Biochemist: What is the target, and where does the binder sit?

Structural biologist: It is ribonuclease VapC from Cytophagales. A 65-residue helical minibinder covers a site of helices and loops, where aromatic and aliphatic side chains lie among polar ones. Nothing here is measured: structures and effects on binding alike are computed predictions.

Biochemist: The target sequence is: MQYFDTDVLIHYLINQEPAKHQQAQELYRRAASSQTFFISLLSLQELTYALAKLPLKDIAAMDIAATVKNWHSPDLVNFNVEMFARALHLAQQIGFKNINDCLHVALAEAHHCTELVTYNRKDFARLQPFTSLKINIL

The starting binder is: MKKYTKKVILAIRLLIRLVKGDDVEPEYAEALFRSLSDEELQDMMFLYFMYQISGDDKEVDRLIQ

Co-folded model of the target and the binder:
Amino acid sequence: MQYFDTDVLIHYLINQEPAKHQQAQELYRRAASSQTFFISLLSLQELTYALAKLPLKDIAAMDIAATVKNWHSPDLVNFNVEMFARALHLAQQIGFKNINDCLHVALAEAHHCTELVTYNRKDFARLQPFTSLKINIL
Amino acid sequence: MKKYTKKVILAIRLLIRLVKGDDVEPEYAEALFRSLSDEELQDMMFLYFMYQISGDDKEVDRLIQ
């Protein structure tokens, strides 16, 4: 089970960098075919904010909105108190400026993911010693 | 008009202090956050999202008045 960080979802949806876009597309296609991916409500909230800042064409925006809607589920909840407490313990190790990344790790752990996938080496590399998740920096 | 509980107001202010790098007792912070109900946690996280969007305290300060 792979936890997809927000920037993986952005590169999947938007061809900002052709090599990353192609890589994210292949990664998602493989994970979707075997149903081995997890997208949290936190990632979807961050994604929605990031997409609102982009100058998207109307047709592209409709296609993207349809895809993002398919990732939503009635069973998706944000984190609970236990996941938030776990994120706080992680933030004590790496700094509270990175609390969102700590929340992503806590969510991935609580949903029994084995791997967290991200393009963000700066923020996630520091978390590897404190989790059993494989932090897969693309 | 949304009125937030005293615990939510304390929790969001504490979370913002932690994010800014203020020195806060870890046990106090954990105890406060663990005392939140599910609804209170969701309220705090909505306020934290508003803080992230605005990039400062002003929108949060307005919402909790």
């Amino acid at each position: 089970m792979q936890y997809f960080d927000t920037d993986v979802l952005i590169h999947y949806l938007i061809n900002q960098e052709p090599a990353k876009h192609q890589q994210a597309q292949e990664l998602y296609r493989r994970a979707a075919s075997s149903q081995t991916f997890f997208i949290s409500l936190l990632s979807l909230q961050e994604l929605t904010y990031a997409l609102a800042k982009l100058p998207l064409k109307d047709i592209a925006a409709m296609d993207i909105a349809a895809t993002v809607k398919n990732w939503h589920s009635p069973d998706l909840v944000n984190f609970n108190v236990e996941m938030f407490a776990r994120a706080l313990h992680l933030a004590q190790q790496i700094g509270f400026k990175n609390i969102n990344d700590c929340l992503h790790v806590a969510l991935a752990e609580a949903h029994h993911c084995t791997e967290l996938v991200t393009y963000n080496r700066k923020d996630f590399a520091r978390l590897q010693p404190f989790t059993s998740l494989k932090i897969n920096i693309l | 008009m949304k009125k937030y509980t005293k615990k939510v107001i304390l929790a969001i202010r504490l979370l913002i202090r932690l994010v800014k790098g203020d020195d806060v007792e870890p046990e106090y912070a954990e105890a406060l956050f663990r005392s939140l109900s599910d609804e209170e946690l969701q309220d705090m996280m909505f306020l934290y999202f508003m803080y992230q969007i605005s990039g400062d305290d002003k929108e949060v300060d307005r919402l909790i008045q």

How do they meet?

Structural biologist: Binder Leu15, Phe33, Leu41, Met44 and Met45 gather around target Phe84. Binder Glu30 and Gln52 hydrogen-bond to target His89 and Asn100, respectively. Each trial mutates the current lead, the best binder so far, and is judged against it.

Biochemist: Is R34W favourable or unfavourable for binding?

Structural biologist: Strongly unfavourable, as predicted. Binder Arg34 rests against target Val81 and forms a salt bridge with neighbouring Glu82. Tryptophan cannot pair charges, which may be why this variant cannot be placed reliably on the target.

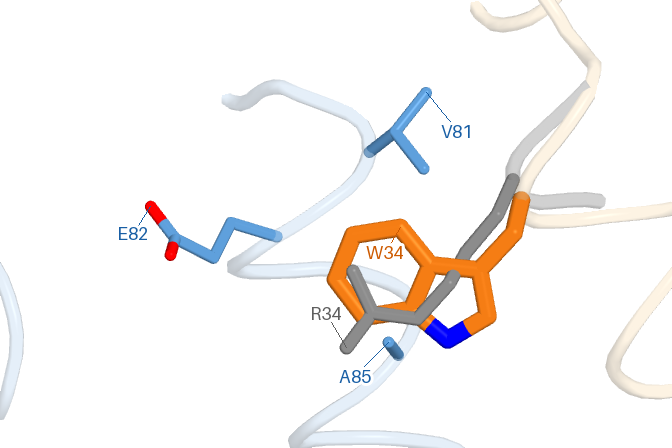
R34W beside target Val81, Glu82 and Ala85, with the old side chain gray, the new one orange and target residues blue. These views use one predicted model apiece and draw its polar contacts as dashes; the text counts only contacts that most of the models share.

Biochemist: Does E30L enhance binding?

Structural biologist: No, it reduces predicted binding. Leucine touches target Leu88 but gives up the hydrogen bond to His89. That seems a poor exchange, even though binder Gln42 gains a hydrogen bond to the target's Phe79 backbone.

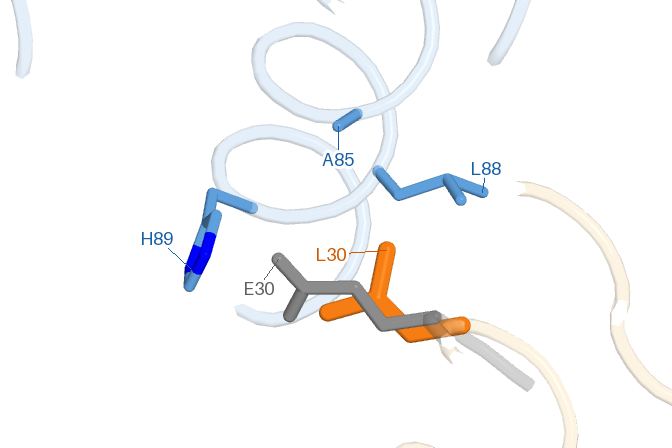
E30L beside target Ala85, Leu88 and His89.

Biochemist: Suppose someone swaps in L15E. Is that an upgrade?

Structural biologist: No, a large predicted downgrade. Leu15, in the binder's first helix, lies against target Phe84; with glutamate, no dependable arrangement emerges. Burying a charge beside that ring is probably costly.

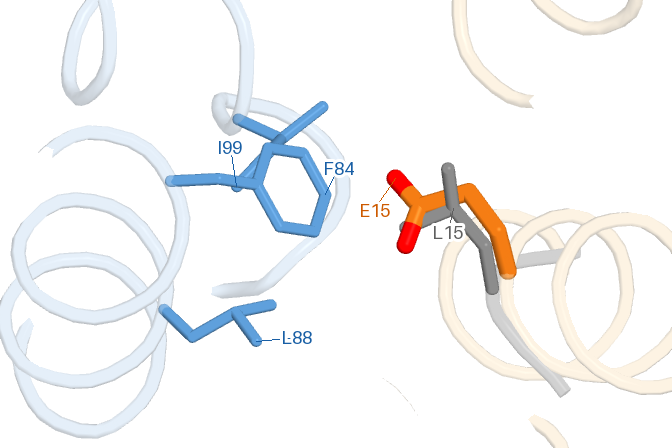
L15E beside target Phe84, Leu88 and Ile99.

Biochemist: Is P26L favourable?

Structural biologist: Favourable in the predictions, and it becomes the current lead. Pro26, in the binder's second helix, only grazes target Gln92. Leucine settles against both Gln92 and Phe96, so its longer hydrophobic reach probably helps.

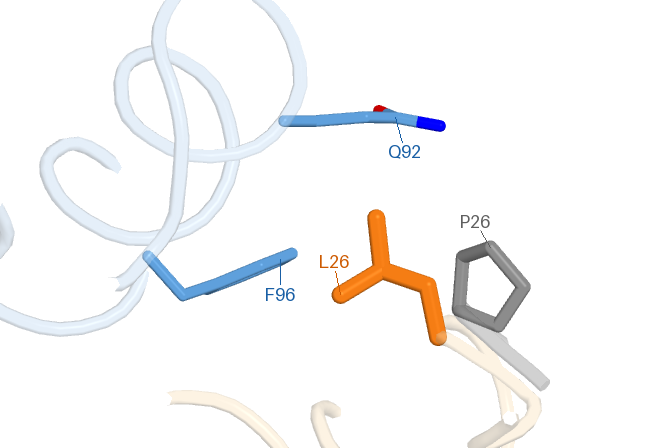
P26L beside target Gln92 and Phe96.

Biochemist: Does L26I enhance binding?

Structural biologist: No, predicted binding is essentially unaltered, so leucine stays. Isoleucine meets the same target residues, Gln92 and Phe96, suggesting that this patch accepts either branching pattern.

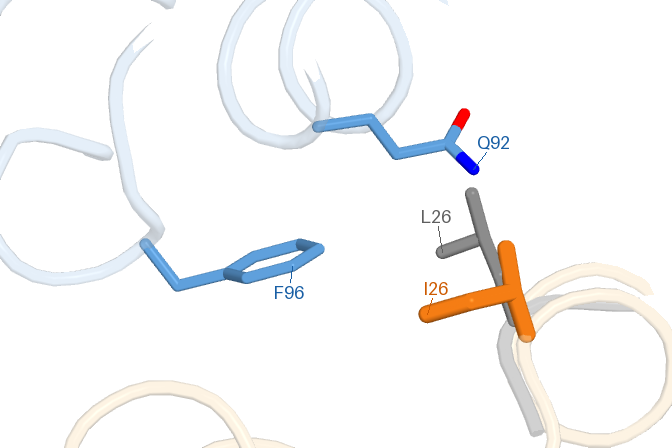
L26I beside target Gln92 and Phe96.

Biochemist: Would F33K be an upgrade?

Structural biologist: No, a modelled downgrade. Binder Phe33 nestles against target Phe84 and Leu88. With lysine the binder sits differently, and the new side chain hydrogen-bonds to the backbone of target Ala52 and Leu54 while touching Leu56. The ring apparently helps hold the original placement.

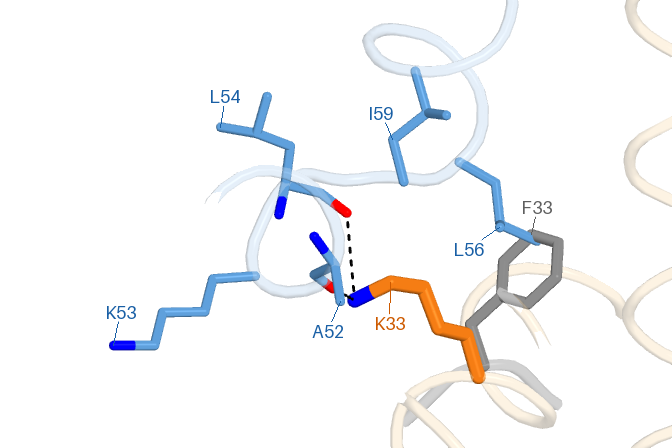
F33K, with the old binder overlaid on the new pose, beside target Ala52, Leu54 and Leu56.

Biochemist: Which way does M45Y go?

Structural biologist: It is predicted to be favourable, and joins the current lead. Met45, in the binder's third helix, contacts target Phe79 and Phe84. Tyrosine keeps both, reaches target Leu103 and hydrogen-bonds to Asn100. A ring with a polar tip seems well matched to this mixed surface.

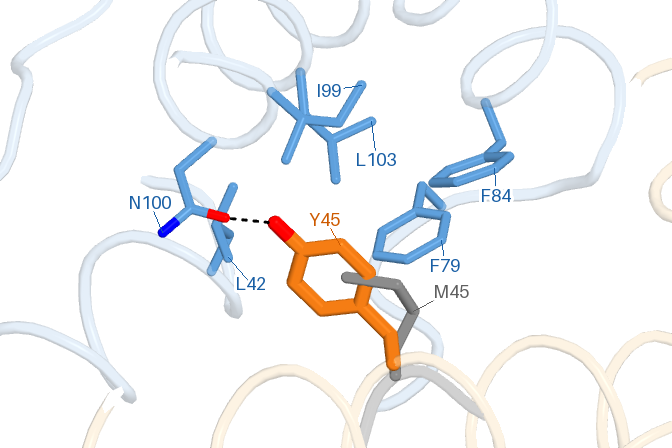
M45Y beside target Phe79, Phe84, Asn100 and Leu103.

Biochemist: Does L15V strengthen binding?

Structural biologist: No, computed binding weakens. Valine is shorter and only brushes target Phe84, while binder Tyr45 shifts from that ring to target Leu42. Taken with L15E, this suggests that position 15 needs both hydrophobicity and reach.

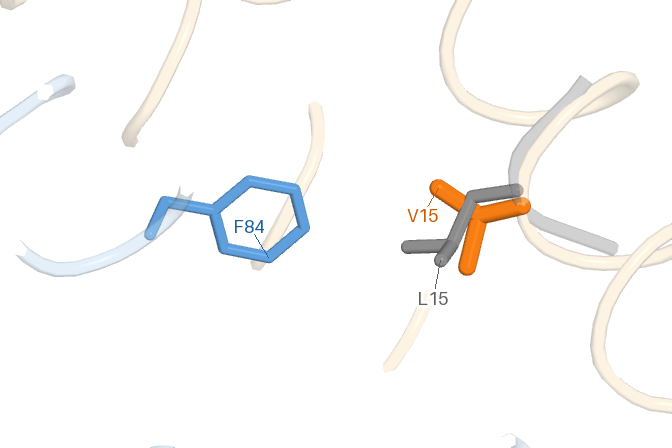
L15V beside target Phe84.

Biochemist: Suppose Y45E goes in. An upgrade?

Structural biologist: No, a steep predicted downgrade. Glutamate still touches target Phe79 and hydrogen-bonds to target Gln45, but loses Phe84, Leu103 and Asn100. Binder Val19 also parts from target Phe96. A charged side chain probably substitutes poorly for the ring's broad packing.

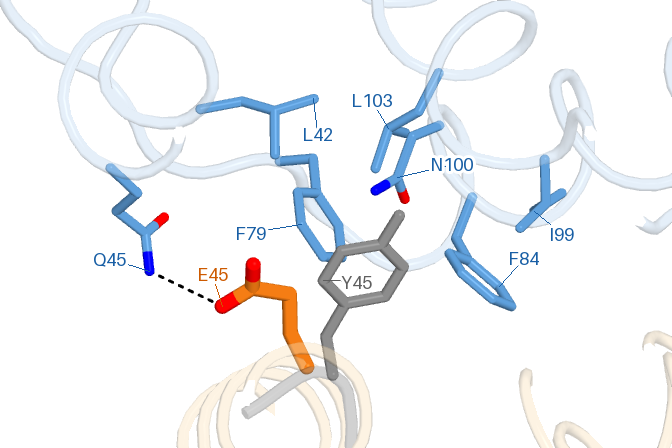
Y45E beside target Gln45, Phe79, Phe84, Asn100 and Leu103.

Biochemist: Is E30G favourable or unfavourable?

Structural biologist: Very unfavourable, by prediction. In the current lead, Glu30 lies against target Ala85 and His89, hydrogen-bonding to the latter. Glycine makes no lasting contact, and its flexibility may also loosen the binder's second helix.

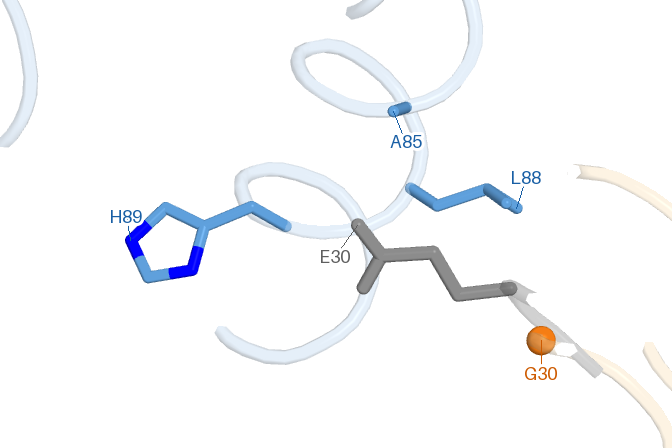
E30G beside target Ala85, Leu88 and His89.

Biochemist: Does the M44L mutation enhance binding?

Structural biologist: No, it sharply reduces predicted binding. Both side chains touch target Phe84 from the third helix, and binder Tyr45 trades that ring for target Leu42. The contacts don't explain so large a drop; perhaps unbranched methionine fits more easily.

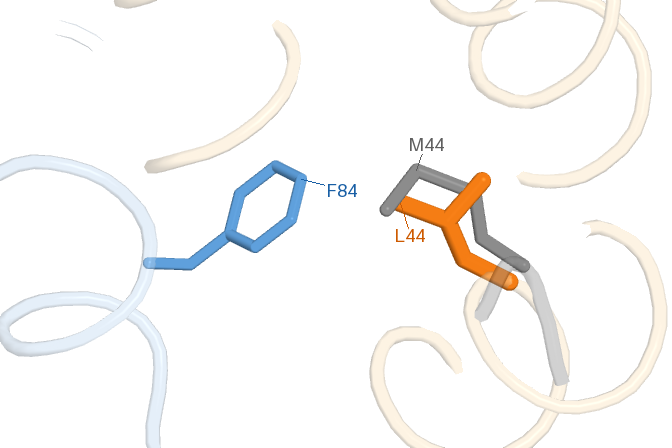
M44L beside target Phe84.

Biochemist: Would swapping in L41F be an upgrade?

Structural biologist: No, a downgrade is expected. Phenylalanine retains leucine's contacts with target Phe79, Asn80, Val81 and Phe84. Binder Leu26 gains target Leu88, but binder Val19 loses target Phe96 and Lys97, and binder Tyr45 loses target Phe84. The extra bulk may disturb the fit elsewhere.

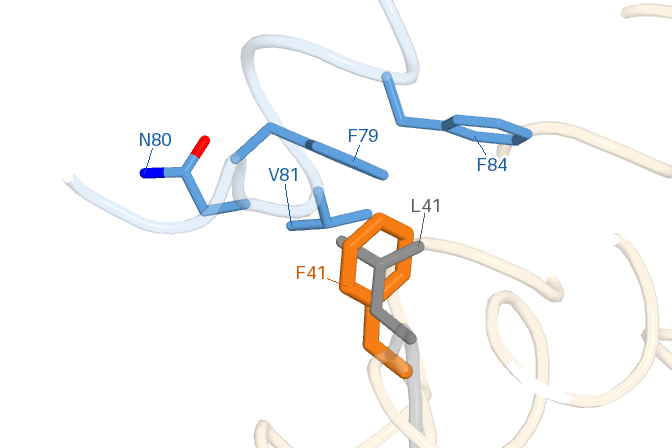
L41F beside target Phe79, Asn80, Val81 and Phe84.

Biochemist: Is Q42N favourable or unfavourable?

Structural biologist: Neither; the prediction looks neutral, and glutamine stays. The hydrogen bond to target Phe79's backbone gives way to contact with Asn78. Binder Phe49 gains target Gln45, and binder Tyr45 again trades target Phe84 for Leu42, so that shift need not be harmful.

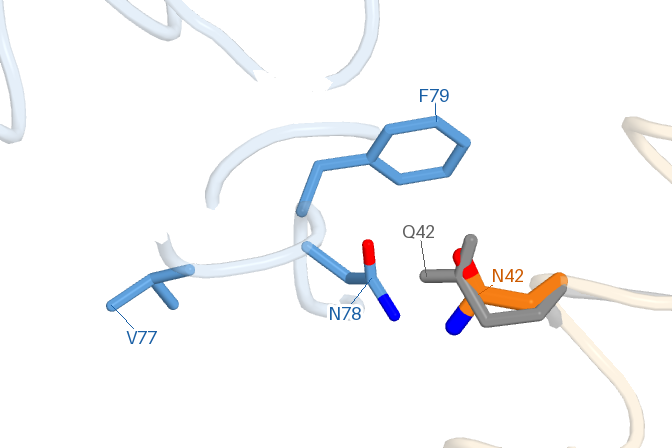
Q42N beside target Val77, Asn78 and Phe79.

Biochemist: Does F49Y improve binding?

Structural biologist: No, modelled binding is about the same, so phenylalanine stays. Binder Phe49 leans on target Tyr49, whereas the new tyrosine merely skims target Gln45 and Glu46. That aromatic contact appears dispensable.

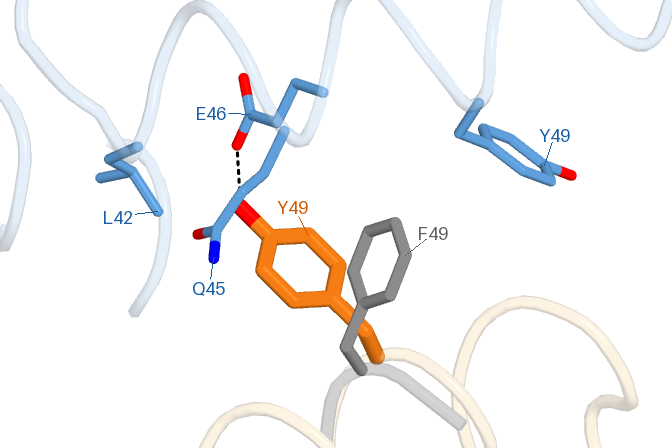
F49Y beside target Gln45, Glu46 and Tyr49.

Biochemist: Suppose someone swaps in M1K. Is that an upgrade?

Structural biologist: Yes, a predicted upgrade, and it enters the current lead. Neither residue at the binder's N-terminus holds a contact with the target. Binder Tyr45 picks up target Leu42, but that also happens in variants that fare worse, so the contacts leave this gain unexplained.

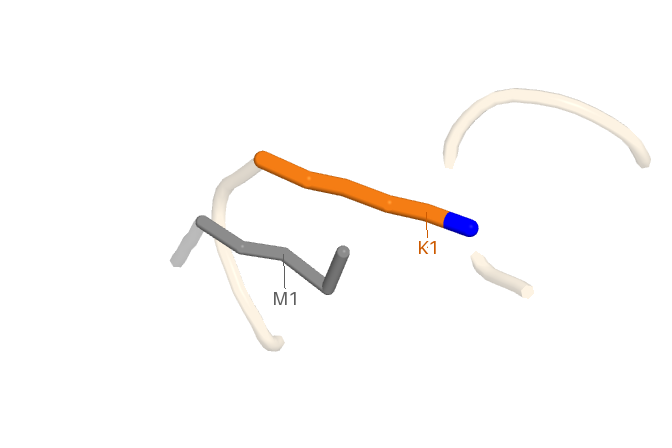
M1K, with no target residue near enough to draw.

Biochemist: Is E30P favourable?

Structural biologist: It is predicted to be highly unfavourable. Contacts with target Ala85 and His89 vanish, and binder Leu26 loses target Gln92. Proline lacks a backbone amide hydrogen and may also distort the helix.

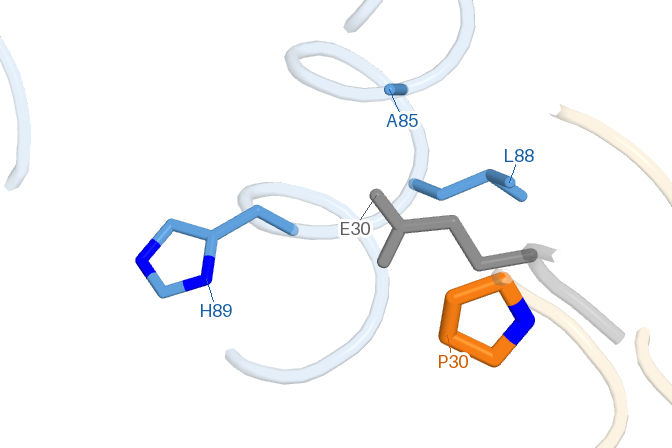
E30P beside target Ala85, Leu88 and His89.

Biochemist: Does E30S enhance binding?

Structural biologist: No, it lowers predicted binding. Serine is polar but seems too short to keep hold of target Ala85 and His89. Every replacement tried here loses the hydrogen bond, and glycine and proline, which fare worst, probably add a cost to the helix.

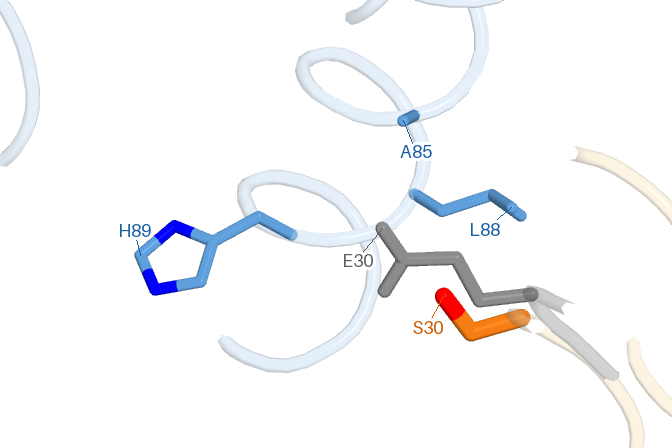
E30S beside target Ala85, Leu88 and His89.

Biochemist: Which design is best overall?

Structural biologist: The one carrying M1K, P26L and M45Y. It is predicted to bind far better than the starting binder, with a confidently modelled interface. Its sequence is: KKKYTKKVILAIRLLIRLVKGDDVELEYAEALFRSLSDEELQDMYFLYFMYQISGDDKEVDRLIQ

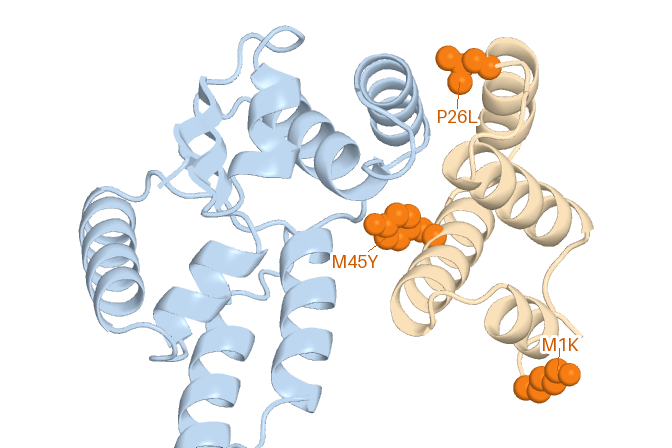
The final complex, with the target pale blue, the binder pale orange and the side chains changed by M1K, P26L and M45Y as orange spheres.

Biochemist: What does this target want from a binder?

Structural biologist: The predictions favour closely fitted hydrophobic side chains around target Phe84: binder Leu15, Phe33, Leu41 and Met44. They also favour leucine or isoleucine at binder position 26, against target Gln92 and Phe96, and tyrosine at binder position 45, packing against target Phe79 and Leu103 while hydrogen-bonding to Asn100. Among polar contacts, they support keeping binder Glu30 for target His89 and binder Arg34 for target Glu82. Binder positions 42 and 49 tolerate the conservative changes tried, and lysine is preferred at position 1 for unclear reasons.

They argue against charges at binder positions 15, 33 and 45, helix breakers at 30, and assuming that one hydrophobic residue can replace another around target Phe84, where shorter, bulkier and newly branched side chains all fare worse.